Q: The target is a DUF4176 domain-containing protein from Collinsella.

Target sequence: MLCMVTTDDWLPIGSVVYVGGFEDPVMIVGYLGSDAGGGKVWDCFARRYPSGWSPDESDVMFDRDAIEGVLALGYQDEQFAALVDRLDALASELKGAAGPAGEGEAAR

Starting minibinder: GEAERRALIARVEELFRRILAIVAAGADPGERDRLIAEMREKVPELAGEHENEANFLSRQTVRALRKGDEEKARKKFENLMEVFQ

Here is the predicted structure of the unmutated complex.
């Protein structure tokens, strides 16, 4: 599993990964958003595995280079393939528009 | 059988090498895409129970080839071949 993914890959939603700084695996649920502070745009949002949504837990936010392992690859097809090209373009626009503000900390 | 599977894997490797040569030369994208289509057609037969992984790696290989990113294309293709093992 680890060898099939590089640090620049977008992974499908539903992928379960280990992220640096977290003991528990997380499941990717979305892309390209900001925390409440509005400063940094993160590549990925995830929920903690296995519980998913919880009233007491916030999303885990991270960039792709923080992924340290892939436990499971989510479902993907041609629709996801088309999304990947869009994600590259959107990431470039959103991170360029946000400016060189934040450092690479995981947000809560 | 095993001999047929090995021949199919060898054909996929040959197609990848030919596609890379076209990409490296900056040449005919029509021929590149024709060979890509031929290579992709053979992946499901080889994937077996690893269909999702093989399809992911195949698509990432093709994406890299179309962008001219030879290094990433080779990495993804090597990973794809590993799935067929």
């Amino acid at each position: 599993m680890l060898c099939m993914v590089t640090t620049d890959d977008w992974l499908p939603i539903g992928s379960v990964v280990y992220v640096g700084g977290f003991e528990d695996p997380v499941m990717i649920v979305g892309y390209l958003g900001s925390d409440a502070g509005g400063g940094k745009v993160w590549d990925c949002f995830a929920r903690r595995y296995p519980s998913g949504w919880s009233p007491d837990e916030s999303d885990v936010m991270f960039d792709r280079d923080a992924i340290e392992g892939v436990l499971a690859l989510g479902y993907q097809d041609e629709q996801f393939a088309a999304l990947v090209d869009r994600l590259d373009a959107l990431a470039s626009e959103l991170k360029g528009a946000a400016g060189p503000a934040g450092e690479g900390e995981a947000a809560r | 059988g095993e001999a047929e599977r090995r021949a199919l894997i060898a054909r996929v490797e040959e197609l990848f090498r030919r596609i890379l040569a076209i990409v490296a030369a900056g040449a005919d994208p029509g021929e590149r895409d024709r060979l890509i289509a031929e290579m992709r057609e053979k992946v499901p037969e080889l994937a077996g129970e690893h269909e999702n992984e093989a399809n992911f790696l195949s698509r990432q290989t093709v994406r890299a080839l179309r962008k001219g990113d030879e290094e990433k294309a080779r990495k993804k293709f090597e990973n794809l071949m590993e799935v067929f093992q």

A: All structures and binding outcomes here are computed predictions, not measurements.

Q: In trial 1, binder Lys72 starts with salt bridges to target Asp8 and Asp9. How would binding shift with Lys72 to Ala?

A: It is predicted to stay about level, so the starting design remains the reference, the best so far, on which each trial builds. Alanine makes no lasting contact, but binder Lys76 picks up target Asp8, which may compensate.

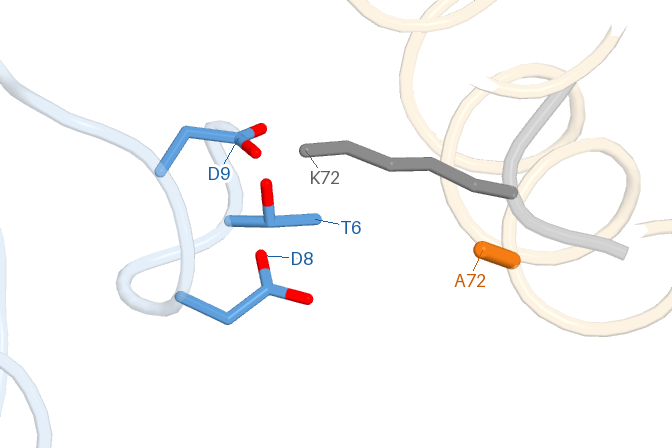
Lys72 to Ala near target Asp8 and Asp9, with the old side chain gray, the new one orange and target residues blue. Throughout, dashed lines are the polar contacts of just the one model drawn; the text follows the consensus of the predictions, so the two can differ.

Q: Trial 2 combines Glu53 to Tyr, Phe56 to Tyr and Arg59 to Leu in the binder's third helix. The old residues respectively graze target Met4 and Leu73, rest against Leu11, Leu73 and Gln76, and engage Gln76, Asp77 and Glu78. Is association less stable?

A: Yes, it is predicted to be far less stable. No reliable placement emerges, and no single substitution can be blamed.

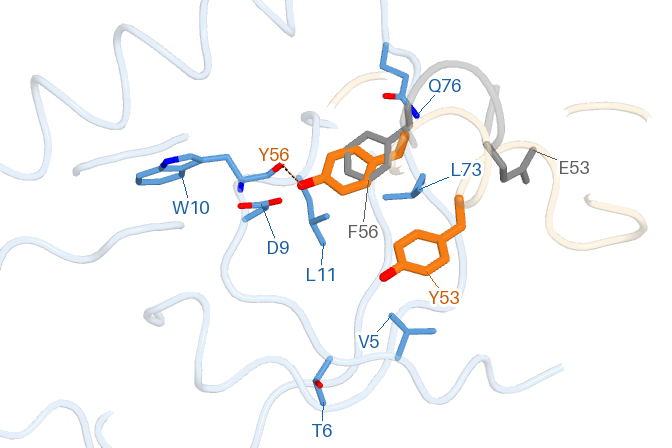
Phe56 to Tyr and Glu53 to Tyr near target Leu11, Leu73 and Gln76.

Q: Binder Arg63 lies against Val84 and forms salt bridges with Asp85 and Asp88 on a target helix. Is Arg63 to Tyr, trial 3, tighter, looser or the same?

A: Much looser in the prediction, with no dependable binding position. Losing the positive charge beside the carboxylates is the likely cause.

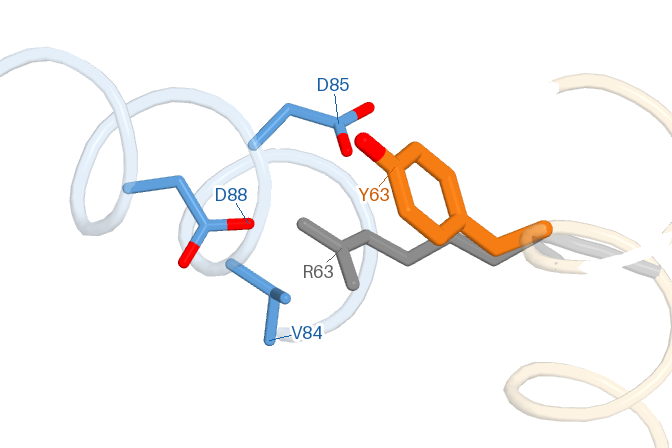
Arg63 to Tyr, overlaid on the reference pose, beside target Val84, Asp85 and Asp88.

Q: Binder Phe56 rests against target Leu11, Leu73 and Gln76. Does Phe56 to Val, trial 4, help, hurt or do neither?

A: It hurts predicted binding badly and leaves the arrangement uncertain. Valine is probably too short to fill this largely nonpolar patch.

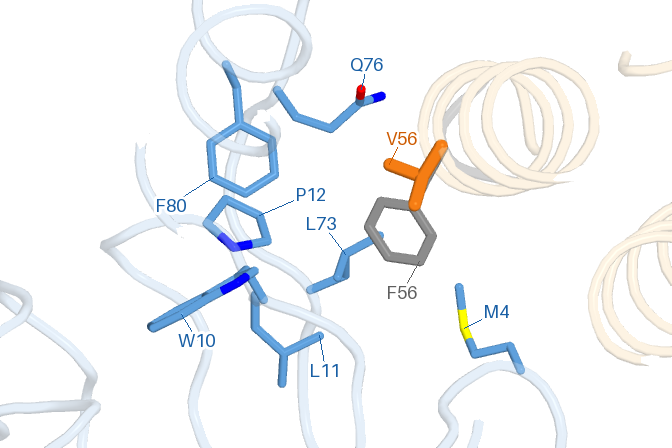
Phe56 to Val, overlaid on the reference pose, near target Leu11, Leu73 and Gln76.

Q: Lys76, in the binder's fourth helix, hydrogen-bonds to the target's Met4 backbone and pairs with Asp9. How would binding respond to Lys76 to Ile in trial 5?

A: Little change is expected. Isoleucine only brushes Asp9, suggesting that those polar links are dispensable.

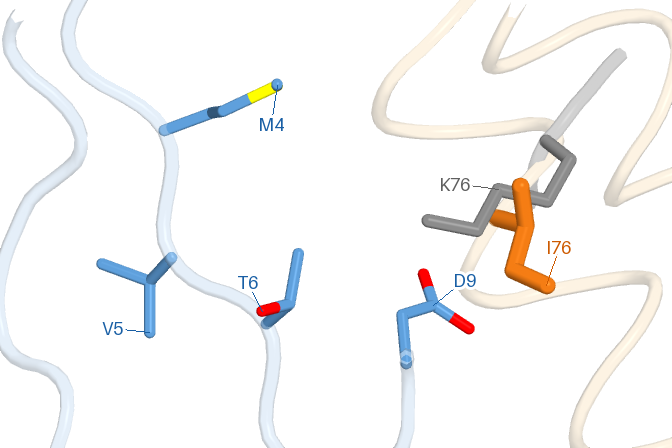
Lys76 to Ile beside target Met4 and Asp9.

Q: Trial 6 is Arg63 to His, replacing the partner of target Asp85 and Asp88. Does that destabilize association?

A: Yes, modelled stability falls sharply, and the binder's position becomes unclear. Histidine is shorter and mostly uncharged, so it probably cannot keep the salt bridges.

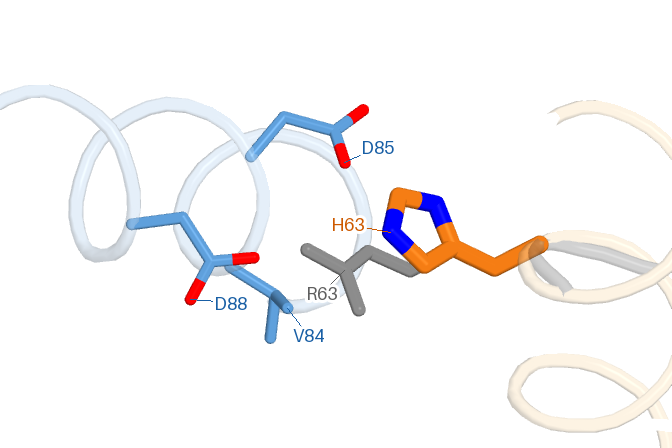
Arg63 to His, overlaid on the reference pose, near target Val84, Asp85 and Asp88.

Q: What is the verdict on trial 7, Lys76 to His, where the lysine holds target Met4 and Asp9?

A: Predicted binding is about the same, and the reference stands. Histidine hydrogen-bonds to target Asp9, while binder Lys72 loses its bridge there and binder Arg59 gains a bond to the target's Asp77 backbone. These changes may cancel.

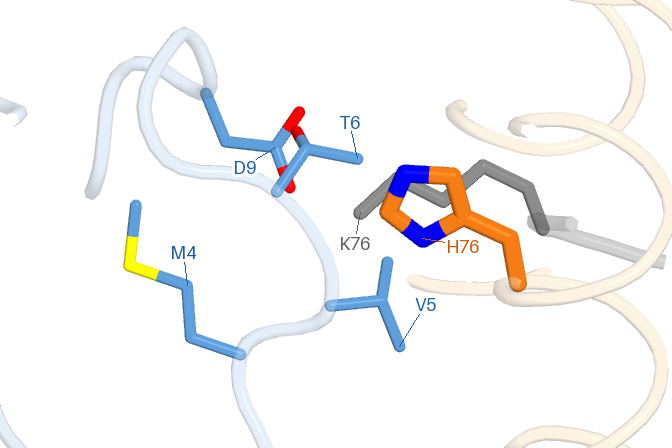
Lys76 to His beside target Met4 and Asp9.

Q: Trial 8 joins Asn52 to Gln, Glu53 to Tyr and Lys76 to Tyr. The asparagine hydrogen-bonds to target Gly74 and Gln76, the glutamate grazes Met4 and Leu73, and the lysine holds Met4 and Asp9. How does the set rate?

A: It hurts computed binding greatly. With no trustworthy arrangement, the contacts cannot say which substitution is responsible.

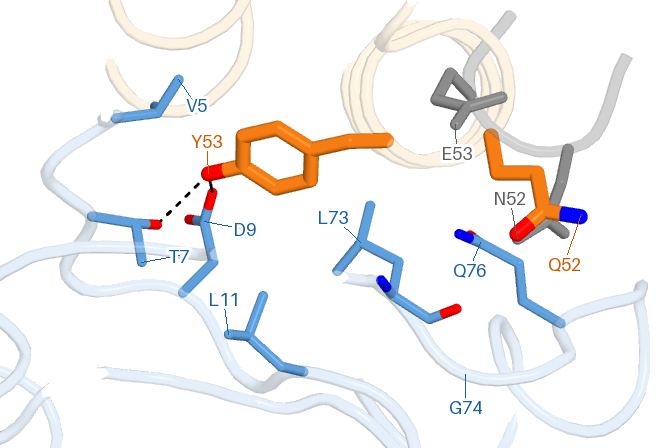
Glu53 to Tyr and Asn52 to Gln near target Leu73, Gly74 and Gln76.

Q: Binder Arg59 hydrogen-bonds to target Gln76, touches Asp77 and pairs with Glu78. How would binding shift with Arg59 to Glu in trial 9?

A: It is expected to weaken, and the placement is uncertain. Glutamate probably meets repulsion from the acidic Asp77 and Glu78.

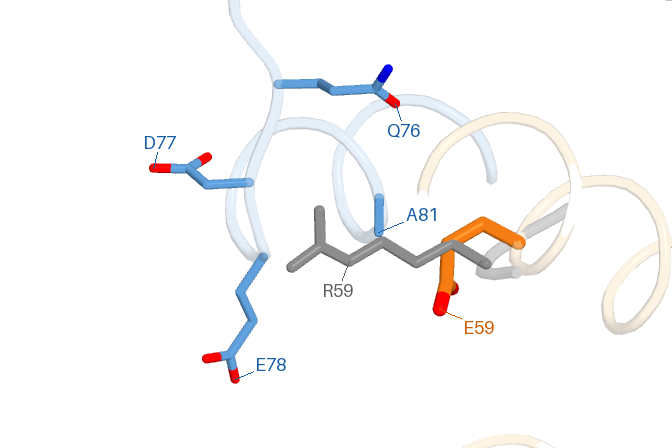
Arg59 to Glu near target Gln76, Asp77 and Glu78.

Q: Trial 10 is Arg63 to Asn, again opposite target Val84, Asp85 and Asp88. Is the complex less stable?

A: Yes, predicted stability drops, though less than with tyrosine or histidine. No clear pose emerges; a short, neutral amide presumably cannot replace arginine's reach and charge.

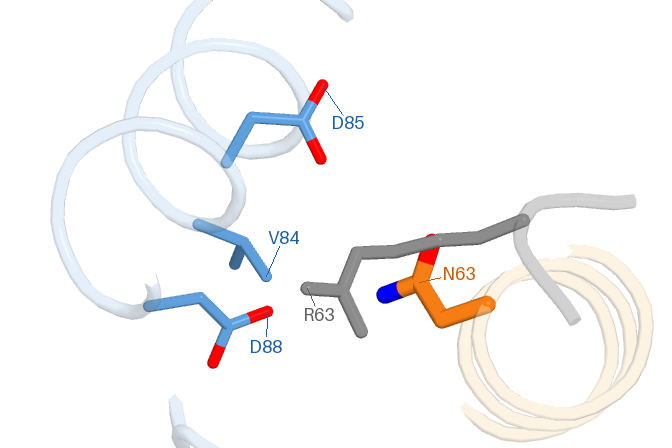
Arg63 to Asn beside target Val84, Asp85 and Asp88.

Q: Trial 11 brings Arg59 to Asn, Lys67 to Arg and Glu82 to Arg. The first two old residues pair with target Glu78 and Asp88 respectively, while the third has no regular partner. Tighter, looser or the same?

A: Looser, by prediction, with the binding position unresolved. Losing Arg59's contacts may contribute, but that substitution is not isolated.

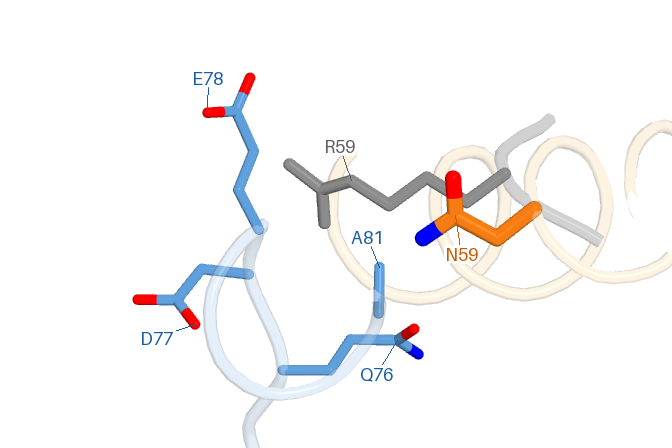
Arg59 to Asn near target Gln76, Asp77 and Glu78.

Q: Trial 12 combines Arg59 to Lys, Arg63 to Asn and Lys75 to Asn. The arginines bridge to target Glu78, Asp85 and Asp88, and the lysine skims Thr6. Helpful, harmful or neutral?

A: Very harmful to modelled binding, with no dependable placement. Arg63 to Asn already costs something alone, and the other substitutions seem to add to the loss.

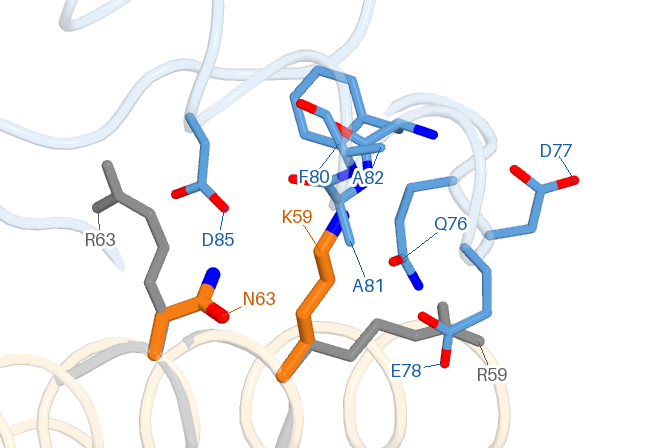
Arg59 to Lys and Arg63 to Asn, overlaid on the reference pose, near target Glu78 and Asp85.

Q: Binder Asn52 hydrogen-bonds to target Gln76 and the Gly74 backbone. What would Asn52 to Thr do in trial 13?

A: Binding is predicted to weaken, and the new contacts are uncertain. Threonine branches close to the backbone, which may suit this helical site poorly.

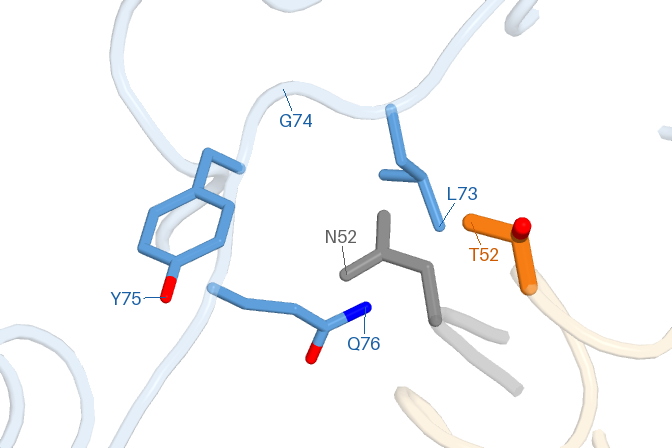
Asn52 to Thr near target Leu73, Gly74 and Gln76.

Q: Trial 14 is Phe56 to Tyr alone, at the ring resting on target Leu11, Leu73 and Gln76. Does association become less stable?

A: No, it is predicted to become more stable, and this becomes the reference. Tyrosine lies against target Leu73, Gln76 and Phe80 and hydrogen-bonds to the Trp10 backbone, while binder Lys75 and Lys76 engage target Thr6. The ring probably preserves packing while its hydroxyl adds a polar anchor. Trial 2's loss therefore likely involves its other substitutions.

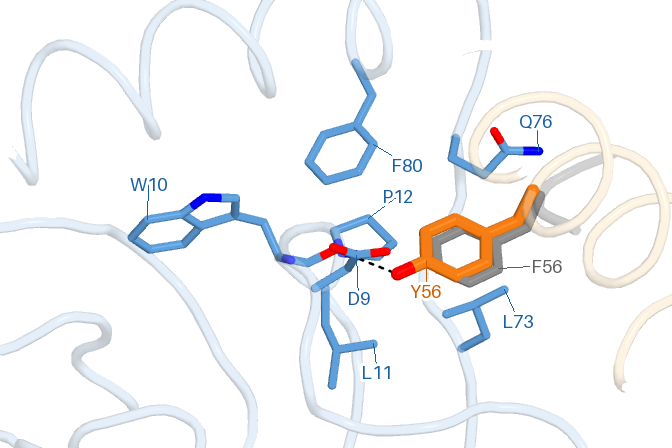
Phe56 to Tyr among target Trp10, Leu73, Gln76 and Phe80.

Q: Binder Asn52 still hydrogen-bonds to target Gly74 and Gln76. What is the verdict on Asn52 to Ser, trial 15?

A: Tighter in the prediction, so the reference now carries Ser52 and Tyr56. Serine keeps only the bond from its own backbone to target Gln76, but binder Tyr56 gains contacts with target Val5, Leu11 and Gln76 while leaving Phe80. A small, unbranched side chain may let the helix settle more closely.

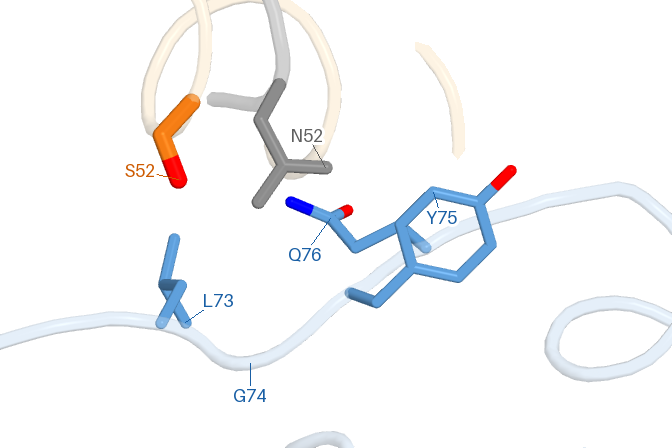
Asn52 to Ser near target Leu73, Gly74 and Gln76.

Q: Leu57, in the binder's third helix, sits against target Met4. How does Leu57 to Asn rate in trial 16?

A: It hurts computed binding severely. Asparagine hydrogen-bonds to the Met4 backbone, but binder Asn79 loses its own bond there, and binder Val83 loses contact with Met4. In this setting, the new bond apparently cannot repay the lost nonpolar packing.

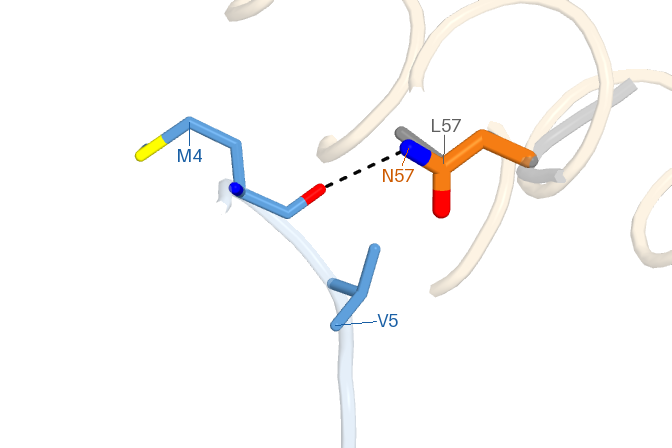
Leu57 to Asn beside target Met4 and Val5.

Q: Trial 17 makes Ser52 to Lys, Asn55 to Tyr and Lys72 to Leu. The serine bonds to target Gln76, the asparagine grazes it, and the old lysine pairs with target Asp9. How would binding shift?

A: It is expected to weaken greatly, with no reliable arrangement. A long lysine may crowd position 52, though the effects cannot be separated.

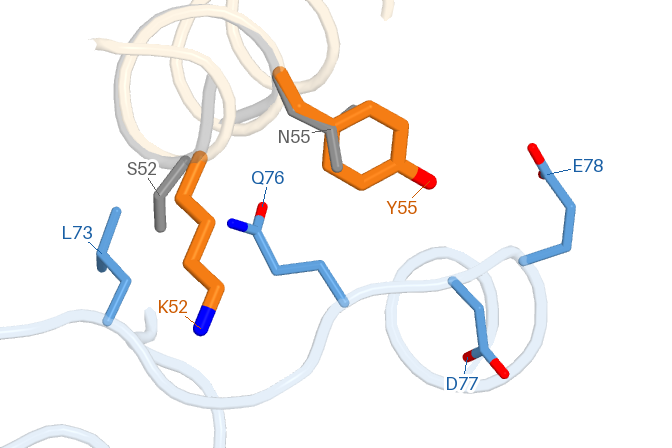
Ser52 to Lys and Asn55 to Tyr, overlaid on the reference pose, near target Leu73 and Gln76.

Q: Asn79, in the binder's fourth helix, touches target Met4 and hydrogen-bonds to its backbone. Does Asn79 to Lys, trial 18, destabilize association?

A: Yes, strongly in the prediction, leaving the binder's position in doubt. Removing the amide may leave that stretch of target backbone without a partner.

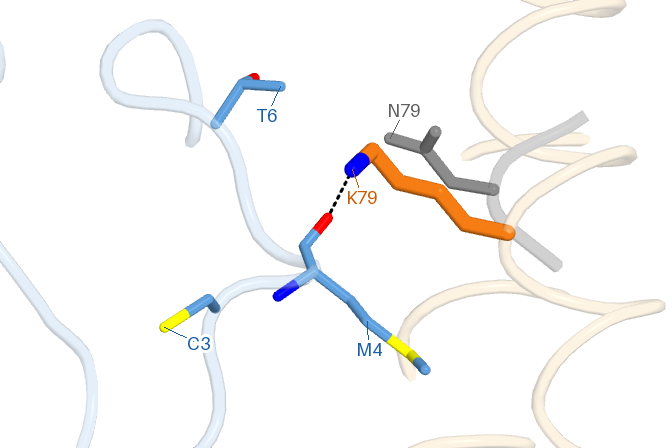
Asn79 to Lys near target Cys3, Met4 and Thr6.

Q: Trial 19 combines Leu57 to Asn, Arg59 to Met and Asn79 to Lys. Binder Leu57 and Asn79 contact target Met4, while Arg59 meets target Asp77 and Glu78. Tighter, looser or the same?

A: Tighter, as modelled, and all three substitutions enter the reference. Asn57 bonds to the target's Met4 backbone and touches Val5, Met59 rests on target Phe80, and Lys79 lies along target Met4, Val5 and Thr6. Asn57 and Lys79 each fare very badly alone. Perhaps Asn57 takes over the backbone bond while Lys79 restores packing, but Met59 is never tried separately, so the credit belongs to the combination.

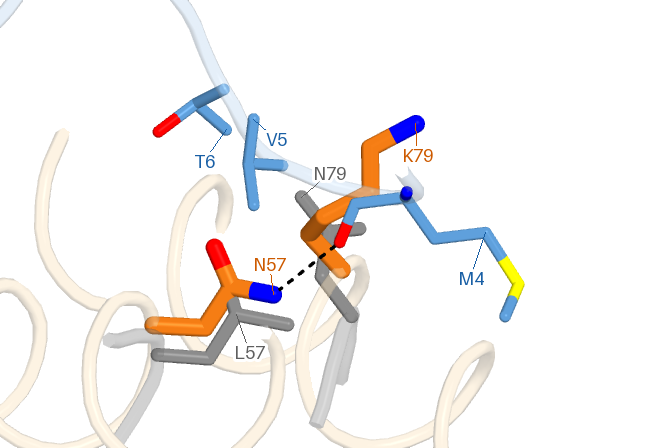
Asn79 to Lys and Leu57 to Asn beside target Met4, Val5 and Thr6.

Q: Which design is best overall?

A: The one from trial 19, predicted to bind far better than the start. It carries Asn52 to Ser, Phe56 to Tyr, Leu57 to Asn, Arg59 to Met and Asn79 to Lys.

Final sequence: GEAERRALIARVEELFRRILAIVAAGADPGERDRLIAEMREKVPELAGEHESEANYNSMQTVRALRKGDEEKARKKFEKLMEVFQ

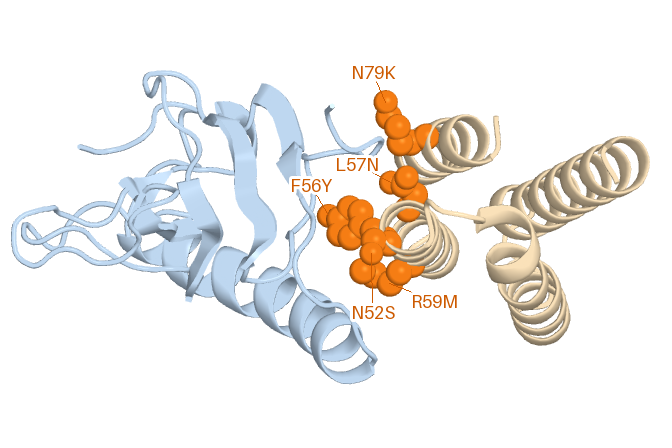
The whole final complex, with the target pale blue, the binder pale orange and side chains that differ from the start as orange spheres.

Q: What does this target want from a binder?

A: The predictions favor tyrosine at binder position 56, covering the patch around target Leu11 and Phe80 and bonding to the Trp10 backbone. They favor a long, positive arginine at 63 facing target Asp85 and Asp88, and a small serine at 52. Binder Asn57, Met59 and Lys79 are favored together, supplying a backbone bond and packing around target Met4 and Phe80. Binder positions 72 and 76 appear more tolerant, despite their salt bridges.

They disfavor shrinking 56 to valine, removing the charge at 63, placing glutamate at 59 or threonine at 52, and introducing Asn57 or Lys79 alone.